User: The target is a DUF1858 domain-containing protein from Bacteroidota.

Target sequence: MEIDLQTKIADLLKFYPDLEDTLLELSPAFAKLRNPILRRTVAKVTSIQQAAKIAGISPSVMVQTLRKAAGLATVDSIETYENNQQEPMPEWFDETKITTRFDASPIINAGESPMQEILRLSKELQEGVIMELTAPFRPEPIIDILKSKGFKAWSNGGKSYFMK

Starting minibinder: QRLSRAERRLRERARELEEALKEILQQLKWLLEYELEEDGEDGAITEEEAEEVFEEFDEFAEDAVEQFERQARRLRRQ

Backbone model:
Amino acid sequence: MEIDLQTKIADLLKFYPDLEDTLLELSPAFAKLRNPILRRTVAKVTSIQQAAKIAGISPSVMVQTLRKAAGLATVDSIETYENNQQEPMPEWFDETKITTRFDASPIINAGESPMQEILRLSKELQEGVIMELTAPFRPEPIIDILKSKGFKAWSNGGKSYFMK
Amino acid sequence: QRLSRAERRLRERARELEEALKEILQQLKWLLEYELEEDGEDGAITEEEAEEVFEEFDEFAEDAVEQFERQARRLRRQ
């Protein structure tokens, strides 16, 4: 299995169980991953890049250390795979098919979760029409969950669009 | 003022990084809530176990933000 900045911690530990000790050597913050519930929930959605930022350690050092411990070749430079380029408009997108518009910003700015309302709206969405979601930042976990449920997704300009 | 401009830029960058950290932690909590609700519906986790996971996550998140703020204060003293 390849180890890079986008690798999820749960996948890393599933394929390389011995790296748990290496994570603890990198930071005691990773001791929480001994909880199997956190491992299958938080670690499933946390990338190495995010974990390094949360732990206050260099993402490139973390990747190199984990690769070395796994017996993989080290890399001379580590690039983020975060894409700053705008995704091209997909063929399925049609502004006239937007039937649901939801602005999650007030909920998010109040420190609450928009997840349940978004999931409710997504269940009510008919096939072939589009839900527009507005948020103050790209809502990666929501996008990932809806994609896992079979939605097509596209983000542009502070908005995310979903179609069954 | 060259030093004042560099100090201002450093303070702006620290604020941006702290906001990004809080956004990541907020989104991870949404995912945790979602996954624990799914597991509770399947009987894979008890309500008491879910409460323990949220307590552990909240402690982790508080420690992460506190550690970042300590480093930011240390940089301002230099």

Model: All structures and binding effects here are predictions, as none of these binders has been made or tested.

User: What does p.Gln67His do to the binder?

Model: It is predicted to be harmless. Gln67, in the second helix, only grazes target Ala55, and histidine finds no lasting partner, so this position seems to contribute little. The parent sequence, meaning the best design so far, stays unchanged.

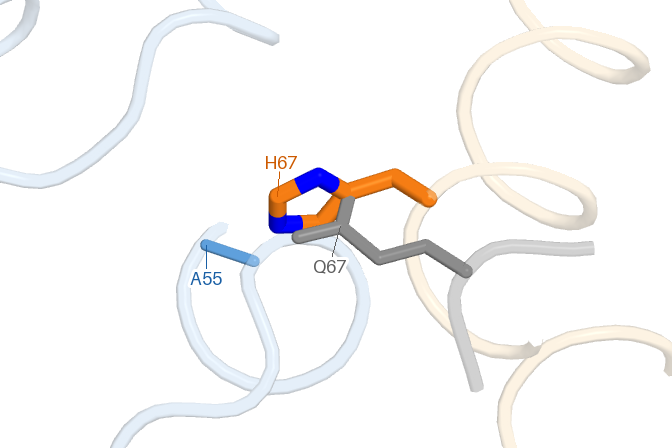
The p.Gln67His substitution near target Ala55, with the old side chain gray, the new one orange and target residues blue. Only one of the repeated predictions is pictured each time, with dashes for its possible hydrogen bonds; the discussion ignores those that don't recur across predictions.

User: What about p.Glu56Asp?

Model: Predicted affinity decreases. Glu56, also in the second helix, hydrogen-bonds to target Asn35 and rests against Leu38. The variant cannot be placed reliably on the target, but aspartate keeps the charge while being one carbon shorter, which suggests a problem of reach. Glu56 stays.

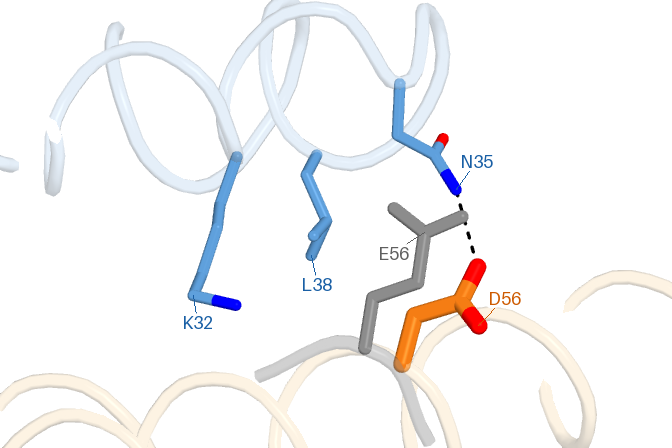
The p.Glu56Asp substitution with target Lys32, Asn35 and Leu38.

User: How does p.Phe60Trp fare?

Model: It ranks about level with the parent sequence. Phe60, one helical turn further on, lies against target Ala29, Lys32 and Ile54. Tryptophan keeps the Lys32 and Ile54 contacts, reaches Val42 and hydrogen-bonds to the Ala29 backbone. The larger ring apparently fits without bringing an advantage, so Phe60 is retained.

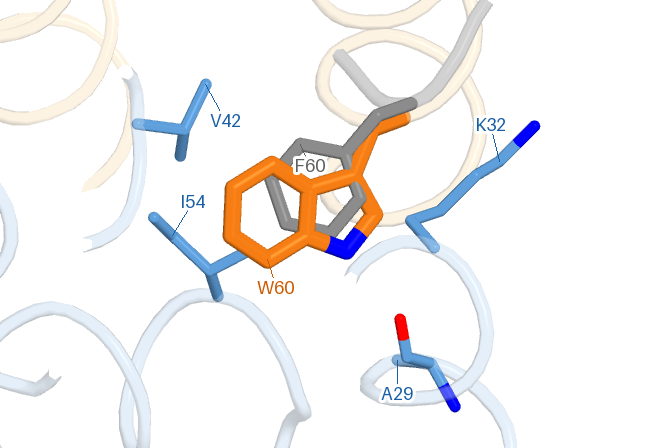
The p.Phe60Trp substitution with target Ala29, Lys32, Val42 and Ile54.

User: And p.Tyr34Trp?

Model: This variant is expected to be a weaker binder and is set aside. Tyr34, in the first helix, touches target Met115, Leu119 and Ile145 and hydrogen-bonds to Lys149. Tryptophan lacks the hydroxyl and may be too bulky here, though its binding position is too uncertain to tell.

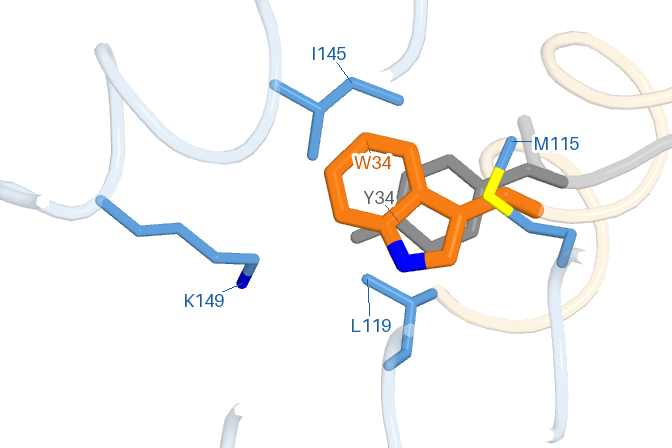
The p.Tyr34Trp substitution with target Met115, Leu119, Ile145 and Lys149.

User: What happens with p.Glu56Gln?

Model: Predicted affinity is essentially unchanged. Glutamine preserves the hydrogen bond to target Asn35 and the contact with Leu38. Taken with the aspartate result, this suggests that length and hydrogen bonding matter more here than charge. The parent sequence keeps glutamate.

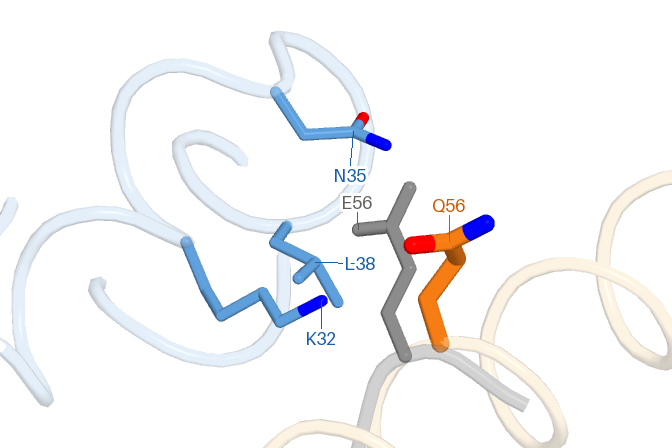
The p.Glu56Gln substitution with target Lys32, Asn35 and Leu38.

User: What is the effect of p.Asp39Glu?

Model: The substitution is predicted to be harmless, but is not carried forward. Asp39, in the loop between the binder's helices, forms a salt bridge with target Arg40. The longer glutamate merely brushes Arg40 and Lys44, so that bridge appears dispensable.

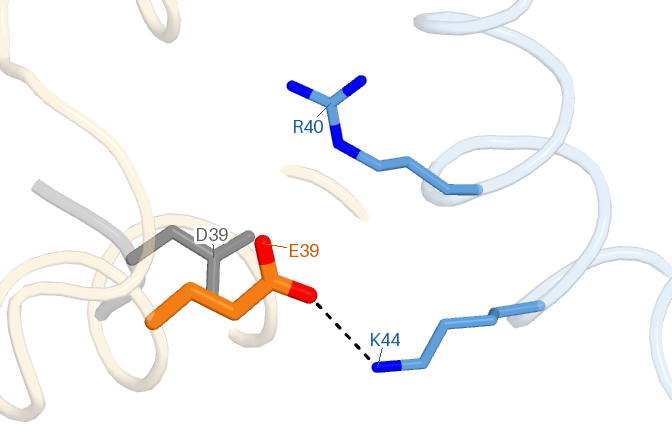
The p.Asp39Glu substitution with target Arg40 and Lys44.

User: How does p.Tyr34Phe compare?

Model: It ranks lower, and Tyr34 stays. Phenylalanine keeps the ring but lacks the hydroxyl that bonds to target Lys149. That loss may matter in this parent sequence, although the model offers no dependable arrangement of the complex to check it against.

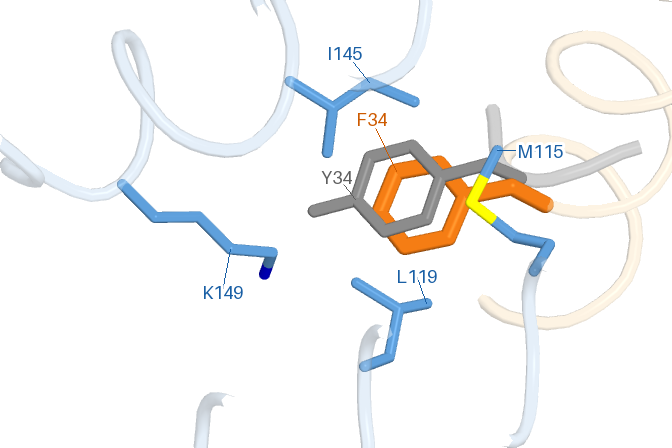
The p.Tyr34Phe substitution with target Met115, Leu119, Ile145 and Lys149.

User: What about p.Trp30Leu?

Model: Predicted affinity decreases sharply, and the variant is dropped. Trp30, in the first helix, nestles among target Ile108, Ser113, Pro114, Phe137 and Ile142. Leucine is hydrophobic too, but probably too small to fill this largely nonpolar pocket, and no convincing binding mode emerges.

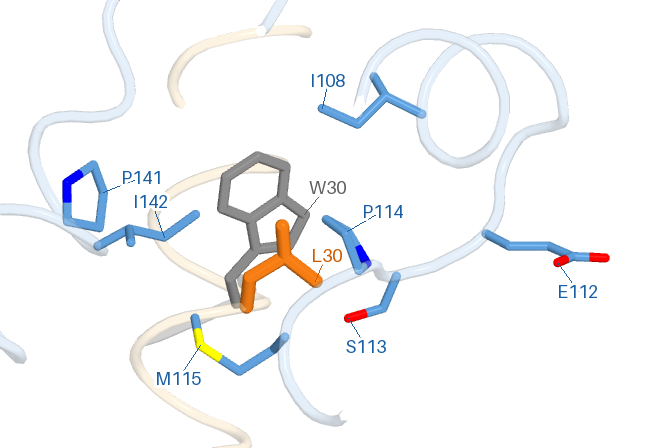
The p.Trp30Leu substitution with target Ile108, Glu112, Ser113, Pro114, Met115, Pro141 and Ile142.

User: And p.Trp30Val?

Model: It is expected to be a much weaker binder, again without a reliable placement. Valine is shorter still and presumably cannot span the space between target Pro114 and Phe137. Its branching near the backbone also suits helices poorly. Trp30 remains.

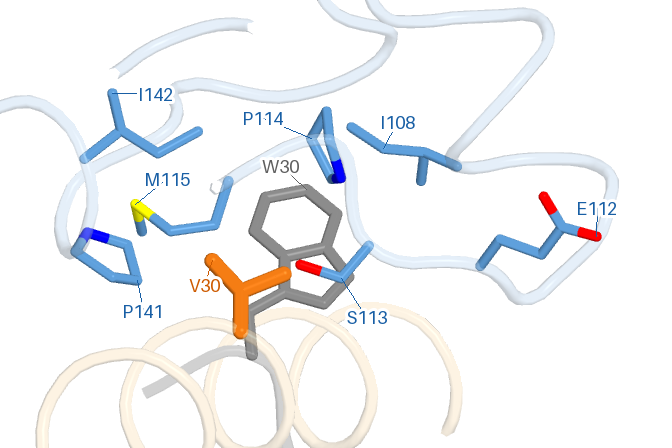
The p.Trp30Val substitution with target Ile108, Glu112, Ser113, Pro114, Met115, Pro141 and Ile142.

User: What does p.Ala44Asp do?

Model: The ranking hardly moves, so the parent sequence stands. Ala44, in the binder's loop, just skims target Arg40. Aspartate could in principle pair with that positive charge, but it makes no persistent contact with the target.

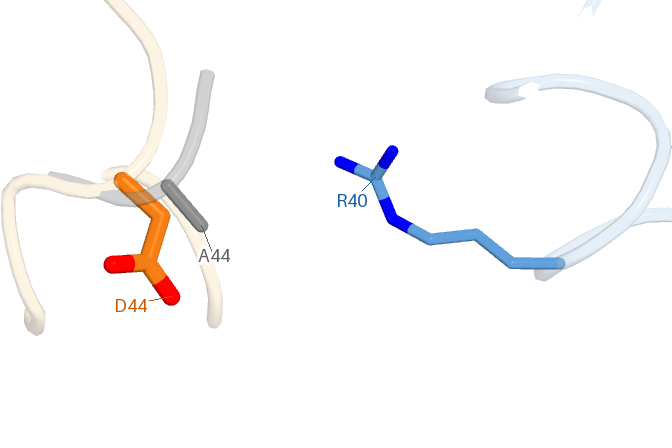
The p.Ala44Asp substitution near target Arg40.

User: How does p.Glu35Arg fare?

Model: It is predicted to be harmful and is not kept. Glu35, late in the first helix, touches target Thr41 and forms a salt bridge with Lys44. Arginine would put a positive charge near target Lys44 and Arg40. Repulsion is a plausible explanation, though the variant's placement is uncertain.

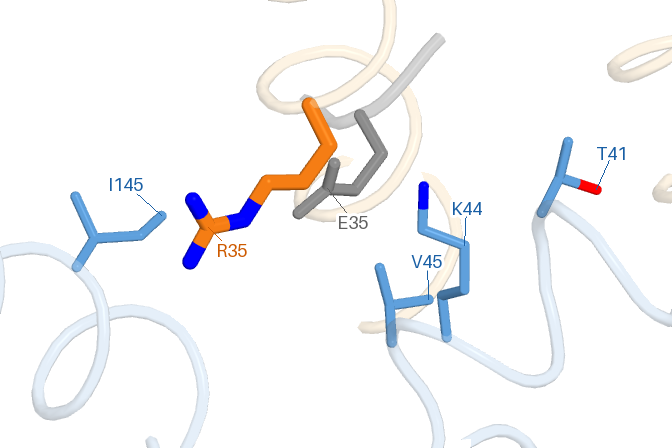
The p.Glu35Arg substitution with target Thr41, Lys44, Val45 and Ile145.

User: What happens with p.Val53Ala?

Model: Predicted affinity increases, and this variant becomes the parent sequence. Val53, in the second helix, meets target Ile37 and Leu38, whereas alanine touches only Ile37. Elsewhere, binder Trp30 gains contact with target Met115, binder Tyr34 trades target Ile145 for Gln116, and binder Gln26 and Gln27 lose hydrogen bonds to the target backbone.

These mixed changes do not clearly explain the gain. A smaller residue that favors helices may let the binder settle more comfortably.

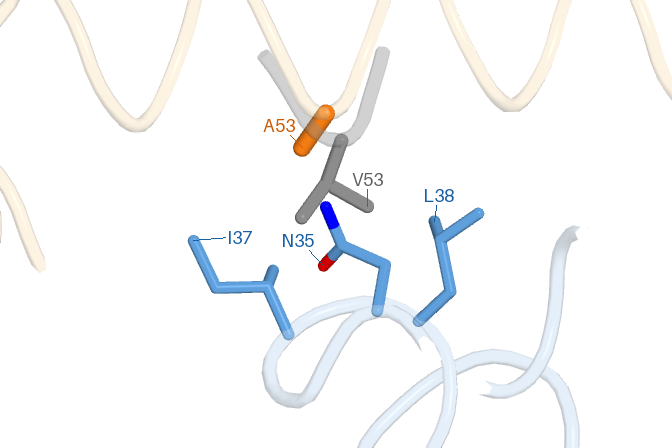
The p.Val53Ala substitution with target Asn35, Ile37 and Leu38.

User: What does p.Trp30Phe do in this parent sequence?

Model: It ranks far lower and is discarded. Trp30 here contacts target Ile108, Ser113, Pro114, Met115 and Phe137, while the phenylalanine variant has no well-defined docking position. Being aromatic seems insufficient, and the pocket may need tryptophan's broad double ring.

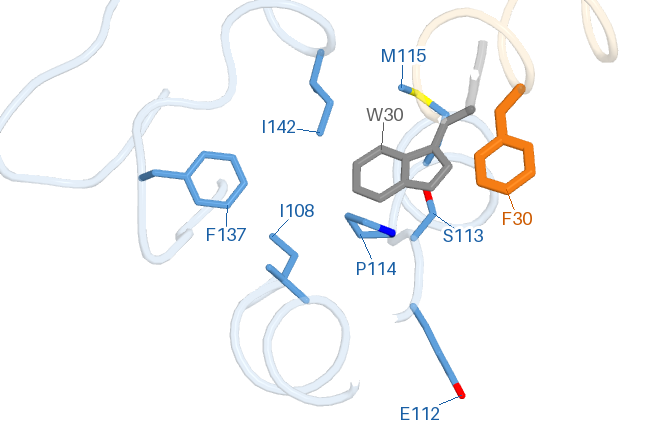
The p.Trp30Phe substitution with target Ile108, Glu112, Ser113, Pro114, Met115, Phe137 and Ile142.

User: And p.Trp30Ile?

Model: The substitution is predicted to be very harmful, leaving the binder's placement unresolved. Like leucine, valine and phenylalanine, isoleucine offers less nonpolar surface to the pocket around target Pro114 and Phe137, which is the likely shared problem. Trp30 is retained.

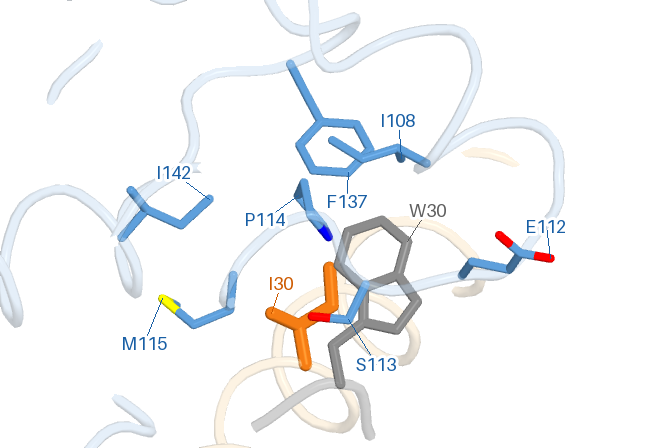
The p.Trp30Ile substitution with target Ile108, Glu112, Ser113, Pro114, Met115, Phe137 and Ile142.

User: What is the effect of p.Tyr34Thr?

Model: This variant is expected to be a stronger binder and takes over as the parent sequence. With Ala53 present, Tyr34 touches target Met115, Gln116 and Leu119, while threonine contacts Met115 and Ile145. The whole binder shifts, bringing its Leu17 and Ala20 against target Ile54 and its Arg13 against target Gly56, while some contacts near the tryptophan pocket are lost.

A compact side chain may permit a seating that the large rings of tyrosine, phenylalanine and tryptophan do not. The phenylalanine and tryptophan variants both carry Val53, however, so the comparison is imperfect.

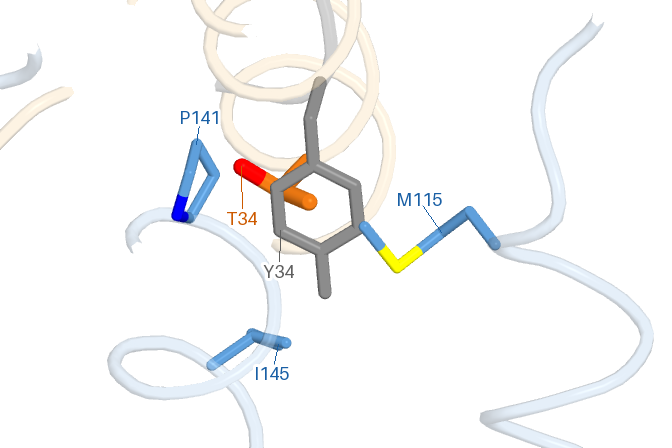
The p.Tyr34Thr substitution with target Met115, Pro141 and Ile145, with the old binder overlaid on the new pose.

User: How does p.Glu35Trp fare?

Model: It is predicted to be helpful and is carried forward. Glutamate's salt bridge with target Lys44 gives way to tryptophan lying against Arg40 and Lys44. An aromatic ring can cover the long carbon chains of these residues and interact favorably with their positive charges. That would explain why the bridge can be spared here while a positively charged arginine does poorly.

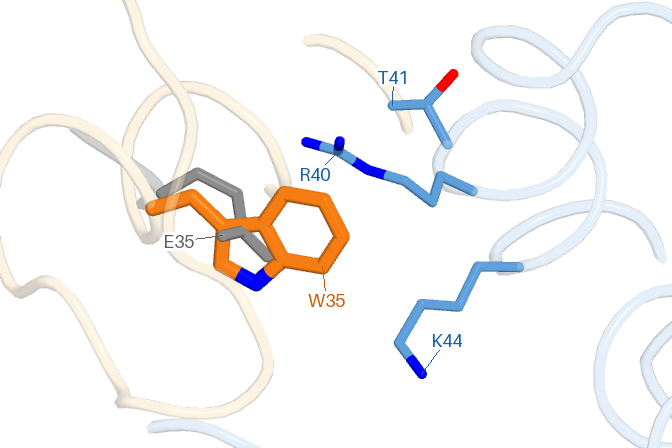
The p.Glu35Trp substitution with target Arg40, Thr41 and Lys44.

User: Which design is best overall, and what does this target want from a binder?

Model: The best is p.Tyr34Thr + p.Glu35Trp + p.Val53Ala, which ranks far higher than the starting design and has a confidently modelled interface.

Its sequence: QRLSRAERRLRERARELEEALKEILQQLKWLLETWLEEDGEDGAITEEEAEEAFEEFDEFAEDAVEQFERQARRLRRQ

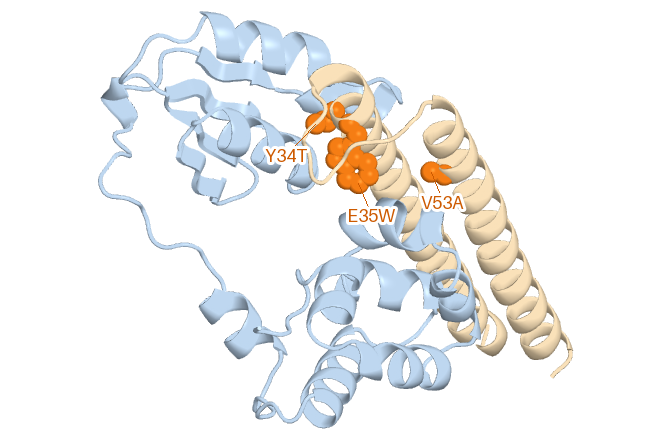
The final complex, with the target pale blue, the binder pale orange and side chains that differ from the start shown as orange spheres.

Above all, the predictions favor tryptophan at binder position 30, in the pocket formed by target residues including Ile108, Pro114, Met115, Phe137 and Ile142. They also favor compact threonine at 34 beside target Ile145, tryptophan at 35 against target Arg40 and Lys44, and small alanine at 53, which ends up beside target Thr41. Position 56 appears to need the reach of glutamate or glutamine to hydrogen-bond with target Asn35, and position 60 accepts phenylalanine or tryptophan against target Lys32 and Ile54.

Binder Leu17, Leu21, Leu28, Leu31, Leu32 and Phe57 supply further nonpolar contact with target Thr41, Val42, Val45 and Ile54, although their importance is untested. The substitutions at binder positions 39, 44 and 67 make little difference.

The predictions argue against phenylalanine or tryptophan at binder position 34, arginine at 35, the shorter aspartate at 56 and, most strongly, any smaller hydrophobic replacement for Trp30.